Side-chain swaps in a nanobody against a TonB-dependent receptor plug domain

The target is the TonB-dependent receptor plug domain from Chitinophaga: MKLFTGICCLLLMGAGAKAQEAADDAVQVYVVDSVEVESSAVNNIGPDQIAMITIARGRKTIEKFGERAANGVFYLETKPFARKRYNRLFSNLSPAYAAALQKLGSDSSFRYIMGDSVLTTNLESQLAAIEPRDITEVKVLTDPAQLKQYGLKEGEIGVVVKTK

The starting binder is a nanobody, numbered sequentially along its chain: DVQLVESGGGLVHPGGSLRLSCAASGRTSSINSMGWFRQAPGKDREFVAAIYWSGGSFYYADSVQGRFTISRDNDKNSVYLQMNSLKPEDTAVYYCAAATSKGVIEFIKKPDYWGRGTQVTVSS

A model of the two together, with the target as the first chain:
Amino acid sequence: MKLFTGICCLLLMGAGAKAQEAADDAVQVYVVDSVEVESSAVNNIGPDQIAMITIARGRKTIEKFGERAANGVFYLETKPFARKRYNRLFSNLSPAYAAALQKLGSDSSFRYIMGDSVLTTNLESQLAAIEPRDITEVKVLTDPAQLKQYGLKEGEIGVVVKTK
Amino acid sequence: DVQLVESGGGLVHPGGSLRLSCAASGRTSSINSMGWFRQAPGKDREFVAAIYWSGGSFYYADSVQGRFTISRDNDKNSVYLQMNSLKPEDTAVYYCAAATSKGVIEFIKKPDYWGRGTQVTVSS
Repeated sequence: MKLFTGICCLLLMGAGAKAQEAADDAVQVYVVDSVEVESSAVNNIGPDQIAMITIARGRKTIEKFGERAANGVFYLETKPFARKRYNRLFSNLSPAYAAALQKLGSDSSFRYIMGDSVLTTNLESQLAAIEPRDITEVKVLTDPAQLKQYGLKEGEIGVVVKTK
Repeated sequence: DVQLVESGGGLVHPGGSLRLSCAASGRTSSINSMGWFRQAPGKDREFVAAIYWSGGSFYYADSVQGRFTISRDNDKNSVYLQMNSLKPEDTAVYYCAAATSKGVIEFIKKPDYWGRGTQVTVSS
């Protein structure tokens, strides 16, 4: 006859507390820069490469990818891909932005302003996340006094992005 | 070996604000990301926001983008979630989480450590 005290059962309660799964662990579909990839392609991809991550679920997702998307789809945009996308968006909204971008060939000298702040860290992620319909204005600042007001250097292009 | 303690939850009216804090202690040198998940009654636990040690990068769930801001204390292993323009739909238990992986997806799918949670209630 084997006799165990009830005290032994209490010692097992803490063993599983370290690792809990989030709902998104079951996601099977991955899209990077609009191209579906194997999950191995995104293993250990670092934050220095990625501007935006979206987890999409629902009927439209299942219609597009089939039942393997029943638990959702990870959409990732790399920083270069996101930059091209919001460069195009702002160019469509602002002729001044489009002209500056065409003249300079890139936005490397552009400084983006949202609210009262010049964006410095995580720039691509912040700009990529703006819903196009929420943008009320894209304003280009080239006046030296206005640039200096934001701590910007002469020769830089200030870009104010206003949202609803 | 890593312990996460949340604070700052409570009751607030719609449109109000709350600031959540999470302090990490123990073997924190292996942590490369921290962030927040939430679980509303009857729903699965879902990603809210993450901040990564590498580059100071951060990401948000679509439902909180523009309303919530994650930040990290430069001198401490603490992260904060500033929640503005709160809606009844934000009512949930909010969990701090941390991951040892440097990958962005790994935190969102399967963080290594969880806090015990703090209740946030947005009631009209």

All structures and binding outcomes here are computed predictions, and none comes from an assay.

1. Binder Ser54, in the CDR2 loop, only grazes target Pro47. Does S54G leave the binder's affinity intact? Prediction: No, affinity drops sharply. The variant cannot be placed reliably on the target. So slight a contact does not explain the loss, though glycine may make the loop too flexible to hold this arrangement. The starting design remains the parent sequence, the best so far and the base for the next swap.

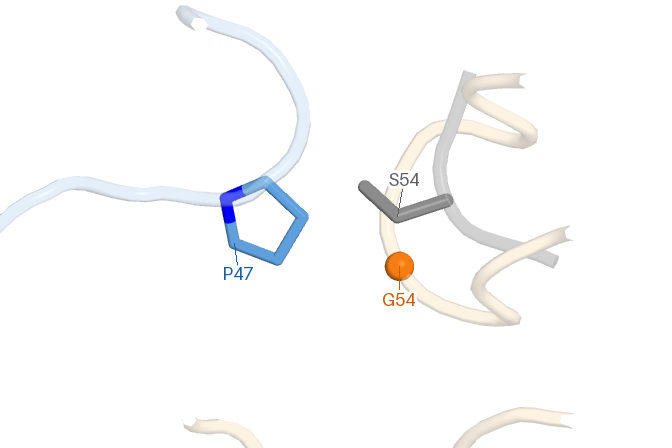
S54G beside target Pro47, with the old side chain in gray, the new in orange and target residues in blue. Throughout, dashed lines are the polar contacts of just the one model drawn; the text counts only contacts that most of the models share.

2. Binder Phe58, in CDR2, rests against target Asn122 and hydrogen-bonds to it through its own backbone, while Gly103 in CDR3 brushes target Asn44 and Ile45. In terms of binding, is F58L/G103R an improvement or a regression over the parent sequence? Prediction: A large regression. No dependable complex emerges. Either losing the ring or adding a bulky charge could be responsible, and this variant cannot separate the two.

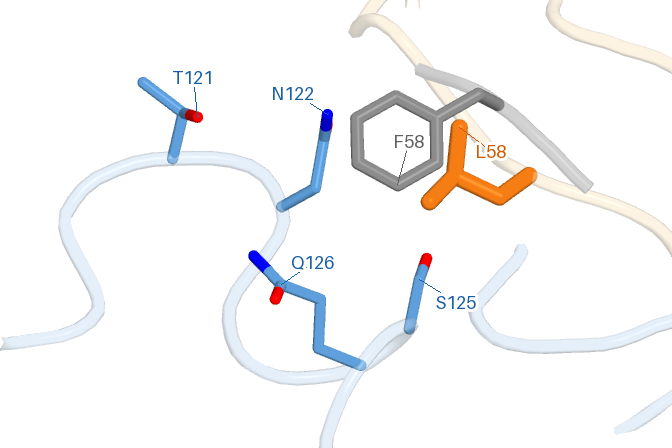
F58L with target Thr121, Asn122, Ser125 and Gln126.

3. Binder Lys109, in CDR3, lies against target Asp24, Asp25 and Phe74, and hydrogen-bonds to Tyr30 and the Asp25 backbone. Binder Gly103 makes only its light contacts. Is the G103D/K109W variant worth pursuing? Prediction: No, it binds far worse. Its position on the target is uncertain. Removing a positive charge beside two aspartates is plausibly costly, although the swap at 103 may contribute.

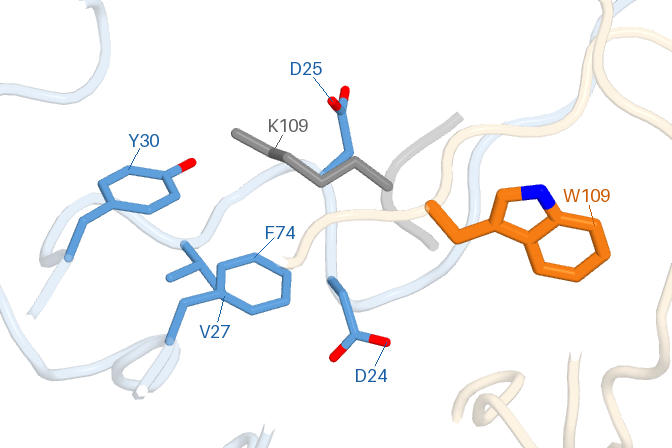
K109W, overlaid on the parent's pose, with target Asp24, Asp25, Tyr30 and Phe74.

4. In CDR3, binder Ser101 hydrogen-bonds to target Asn44, while binder Asp112 has no lasting target contact. Would one anticipate S101K/D112H to bind less well than the parent sequence? Prediction: Yes, much weaker binding is anticipated. Neither new residue holds on to the target, and the binder shifts. New contacts form with target Pro47, Met52 and Ile55, but binder Phe58 and Glu106 lose their hydrogen bonds, and binder Ile105 leaves target Phe74. Either swap may have disturbed the seating of CDR3.

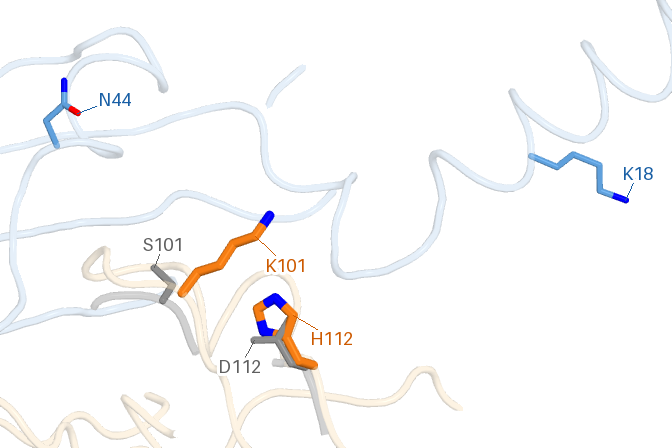
S101K/D112H with target Lys18 and Asn44.

5. Binder Tyr52, in CDR2, sits against target Pro47. Should Y52R go into an affinity-maturation round? Prediction: No; it seems to undermine binding severely. No convincing bound arrangement is found. An aromatic face suits the ring of a proline, and a flexible, charged arginine is probably a poor substitute.

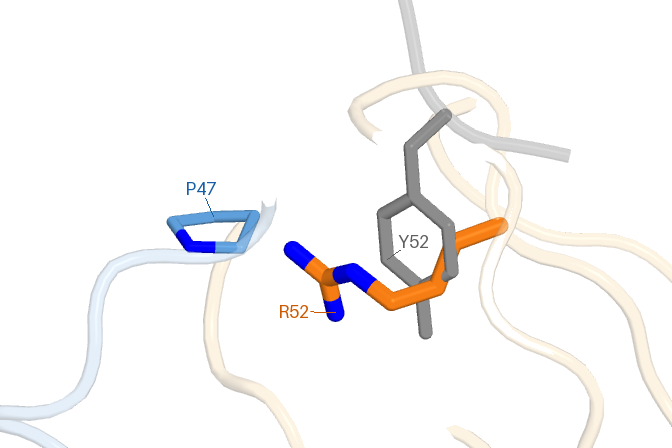
Y52R beside target Pro47.

6. Return to binder Phe58, with its packing and backbone hydrogen bond at target Asn122. Is binding gained or reduced with F58L alone? Prediction: Greatly reduced. Leu58 scarcely reaches Asn122, and the binder moves, bringing its Asp62 against target Thr54 and breaking its Ser101 bond to target Asn44. In the starting pose, leucine apparently cannot replace the ring. This swap could by itself account for variant 2.

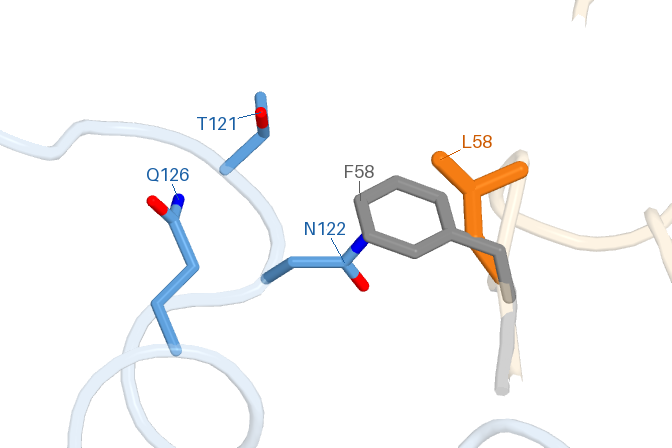
F58L with target Thr121, Asn122 and Gln126.

7. Binder Ile105, in CDR3, nestles among target Val42, Phe74 and Leu76, while binder Lys109 engages target Asp24, Asp25, Tyr30 and Phe74. Does I105V/K109R leave affinity intact? Prediction: No, affinity falls steeply. There is no trustworthy pose to inspect. Both swaps keep the chemical class, so shape may matter: valine fills less space, and arginine has a broader tip. Neither can be singled out.

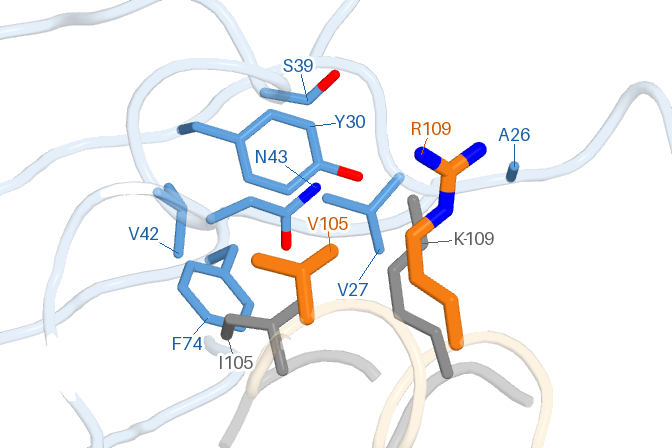
I105V/K109R with target Tyr30, Val42, Asn43 and Phe74.

8. Binder Glu106, in CDR3, leans on target Asn44 and hydrogen-bonds to its backbone, and binder Lys109 bonds to target Asp25 and Tyr30. For binding, is E106G/K109D an improvement or a regression? Prediction: A severe regression. Gly106 makes no stable contact, and Asp109 keeps only target Phe74. As the pose shifts, binder Ser57 and Val104 add contacts, but Ser101 loses its bond. Stripping away hydrogen bonds and placing a negative charge near the target's aspartates could both hurt.

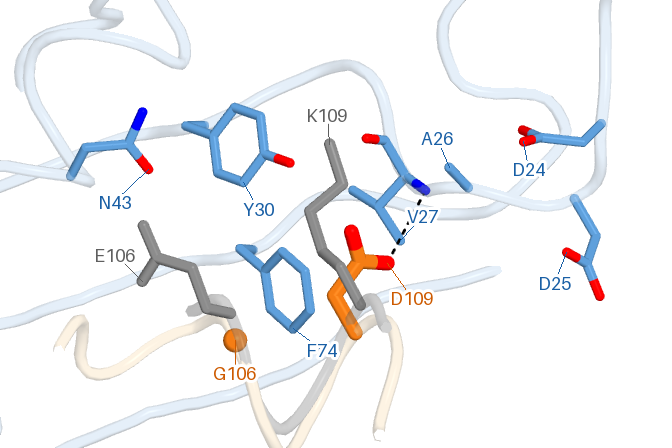
E106G/K109D with target Asp24, Asp25, Tyr30, Asn43 and Phe74.

9. Consider again binder Phe58, against target Asn122, and binder Gly103, skimming target Asn44 and Ile45. Is F58L/G103N worth pursuing for binding? Prediction: No, it binds much worse. The variant finds no well-defined position. Since F58L alone is already damaging in this parent, we learn only that asparagine at 103 does not rescue it.

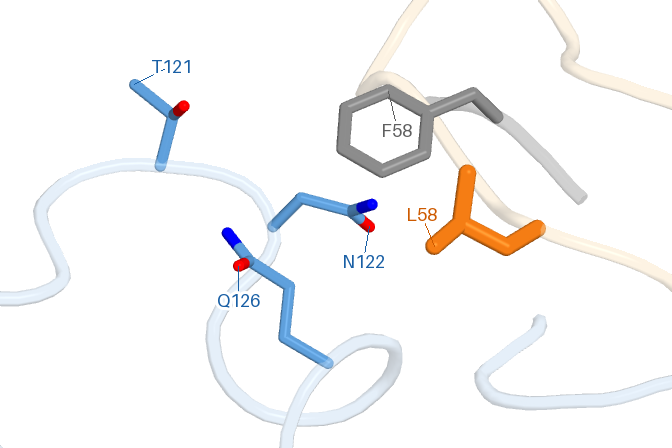
F58L near target Thr121, Asn122 and Gln126.

10. Binder Pro111, in CDR3, has no persistent contact with the target. Would one anticipate P111G to bind less well than the parent sequence? Prediction: Yes, far weaker binding is anticipated. Gly111 just brushes target Ala22. Binder Phe47, Asp62 and Val104 gain packing, while Ser101 loses its bond to target Asn44. Proline restricts a backbone and glycine frees it, so Pro111 may serve by holding the loop in shape.

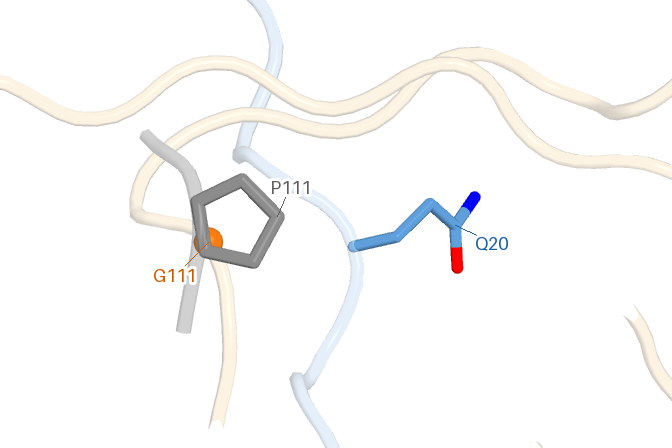
P111G with target Gln20.

11. Tyrosine would add one hydroxyl to binder Phe58, the ring that meets target Asn122. Should F58Y go into affinity maturation? Prediction: No; it seems to weaken binding greatly. No reliable complex is available to explain why. With both leucine and tyrosine faring badly, the starting pose seems to need the particular fit of phenylalanine.

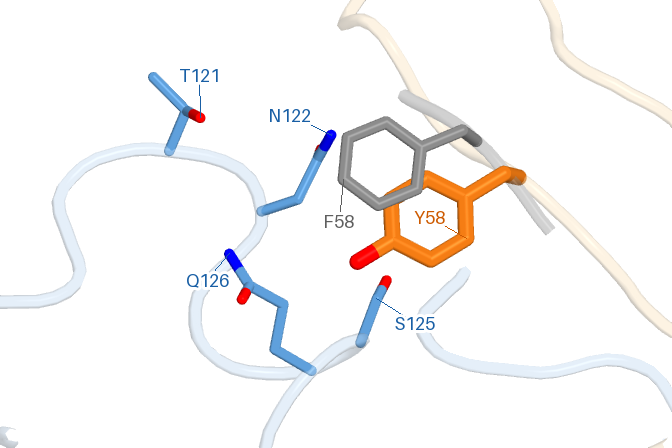
F58Y with target Thr121, Asn122, Ser125 and Gln126.

12. Binder Ile108, in CDR3, presses against target Asp24, Ile53 and Phe74. Is binding gained or reduced with I108V? Prediction: Reduced. Val108 retains only Phe74, and the bond from binder Ser101 to target Asn44 disappears. With one carbon fewer, valine probably cannot span this largely hydrophobic patch. The parent sequence is still the starting design.

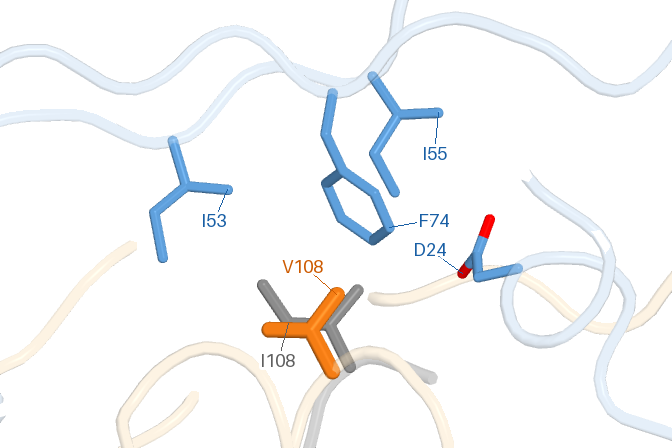
I108V with target Asp24, Ile53, Ile55 and Phe74.

13. Binder Tyr59, in CDR2, contacts target Pro47, Ile50 and Ile53 and hydrogen-bonds to the backbones of the first two. Binder Ser54 grazes that same proline. Does S54G/Y59A leave affinity intact? Prediction: Affinity actually increases. Gly54 lightly touches target Pro47 and Asp48, Ala59 keeps only target Ile53, and the binder settles into a new pose. Binder Phe58 trades target Asn122 for packing on Ser125 and a backbone-to-backbone hydrogen bond with Ile53. In the binder's framework, Phe47 gains target Ile55 and Gln65 leaves target Ala129. Since S54G alone is harmful, Y59A makes the difference here, perhaps by clearing bulk so that the binder's backbone can pair with the target's strand. This variant becomes the parent sequence.

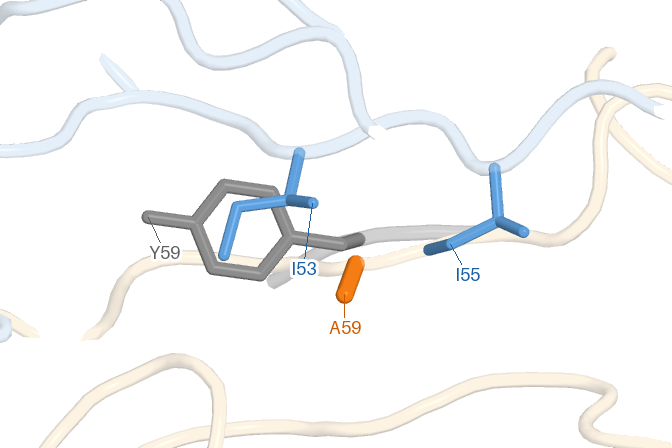
Y59A, with the earlier binder overlaid on the new pose, beside target Ile53 and Ile55.

14. Binder Phe58 now pairs its backbone with those of target Ala51 and Ile53 and rests on target Ser125 and Gln126. In terms of binding, is F58T an improvement or a regression? Prediction: A regression. Thr58 keeps only the Ile53 bond, and binder Tyr60 loses its packing against target Met52. Short, polar threonine probably cannot reach the helix that carries Ser125 and Gln126. The swap is dropped.

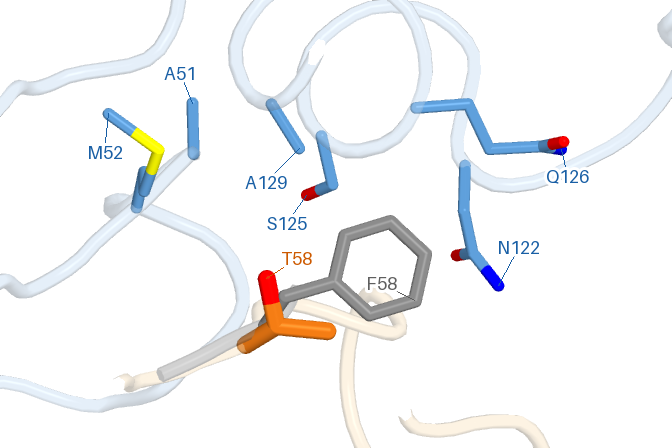
F58T with target Ala51, Met52, Ser125 and Gln126.

15. The parent sequence thus still has Phe58, bonded to target Ala51 and Ile53 and lying against Ser125 and Gln126. Is F58L worth pursuing in this setting? Prediction: Yes, it binds better. Leu58 preserves all those contacts. The backbone of binder Gly56 gains a bond to target Ser125, and binder Ser57 now touches target Pro47 and bonds to its backbone. Leucine may be long enough to reach the helix yet compact enough to let its neighbours settle. Compare variant 6: the value of one swap appears to depend on the pose. This variant is the new parent sequence.

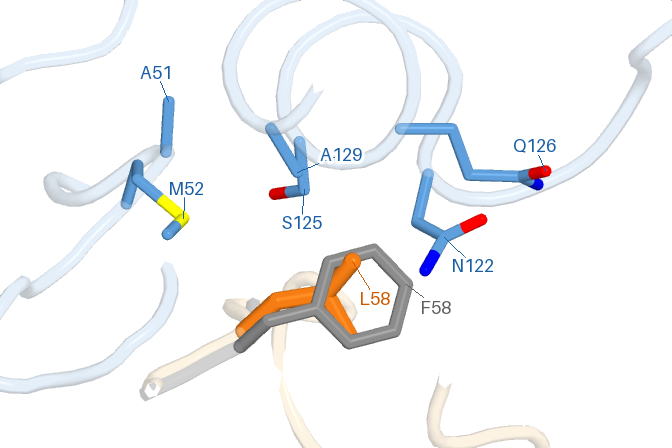
F58L with target Ala51, Met52, Ser125 and Gln126.

16. Binder Gly103 now makes only a glancing contact with target Ile45. Would one anticipate G103R to bind less well than the parent sequence? Prediction: No, comparable binding is anticipated. Arg103 lies along target Asn43 and hydrogen-bonds to its backbone. The cost of ordering and partly desolvating a long, charged side chain may cancel that gain. The parent keeps Gly103.

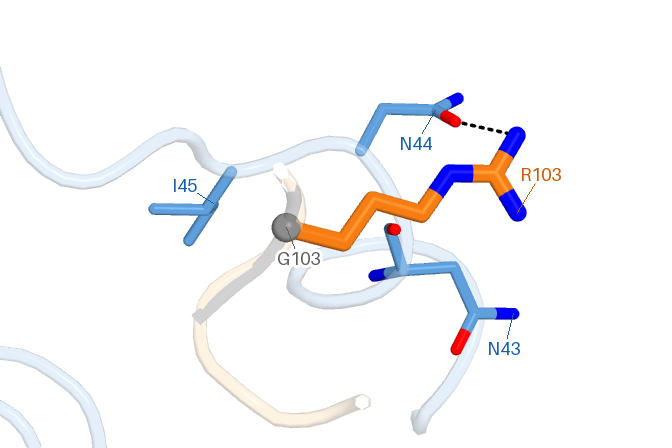
G103R with target Asn43, Asn44 and Ile45.

17. Binder Gly54 skims target Pro47 and Asp48, and binder Ile108 now sits on target Ile55 and Phe74. Should G54S/I108F go into affinity maturation? Prediction: Optional; binding seems essentially unaffected. Ser54 makes the same faint contacts, and Phe108 adds target Ile53. Binder Val104 gains target Leu76 but loses Ile53 and its backbone bond to Ile45, while binder Ser57 moves its packing from target Pro47 to Ile50. Gains and losses may balance, and neither swap is carried forward.

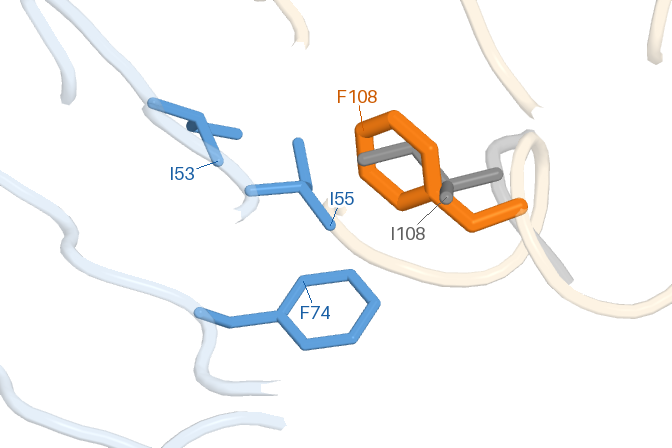
I108F with target Ile53, Ile55 and Phe74.

The best design overall is variant 15, which carries S54G/F58L/Y59A and is predicted to bind far better than the start, with a confidently modelled interface: DVQLVESGGGLVHPGGSLRLSCAASGRTSSINSMGWFRQAPGKDREFVAAIYWGGGSLAYADSVQGRFTISRDNDKNSVYLQMNSLKPEDTAVYYCAAATSKGVIEFIKKPDYWGRGTQVTVSS

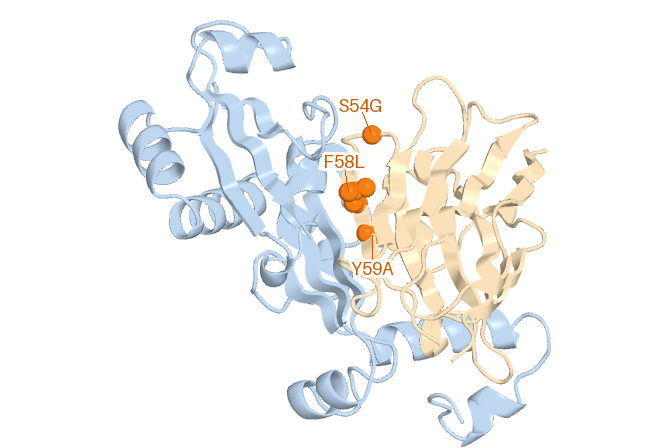
The final complex, with the target in pale blue, the binder in pale orange and the S54G/F58L/Y59A side chains as orange spheres.

What, then, does this target want from a binder? The predictions favor backbone pairing between binder Leu58, Tyr60 and Asp62 and the target strand that runs through Ala51, Ile53 and Ile55. They favor a small residue, alanine, at binder position 59 and, in the resulting pose, a medium-sized hydrophobic one at 58, where leucine does better than phenylalanine and threonine does worse. Binder Ser57 then supplies the bonds to the target's Pro47 and Ile50 backbones that Tyr59 makes in the starting design. Binder Gly54 comes along without any demonstrated benefit of its own.

The predictions also favor keeping an aromatic binder Tyr52 on target Pro47, and full-sized hydrophobic residues at binder 105 and 108 around target Phe74. In the best design, binder Lys109 forms a salt bridge with target Asp25 and bonds to Gln28 and Tyr30, while binder Val104 and Glu106 hold the target's backbone at Ile45 and Asn44. The case for keeping 105, 106 and 109 rests on contacts and paired swaps only. The clearest other things to avoid in the binder are arginine at 52, valine at 108 and glycine in place of Pro111. These warnings all come from the starting design, and position 58 shows that a predicted preference can reverse when the pose changes.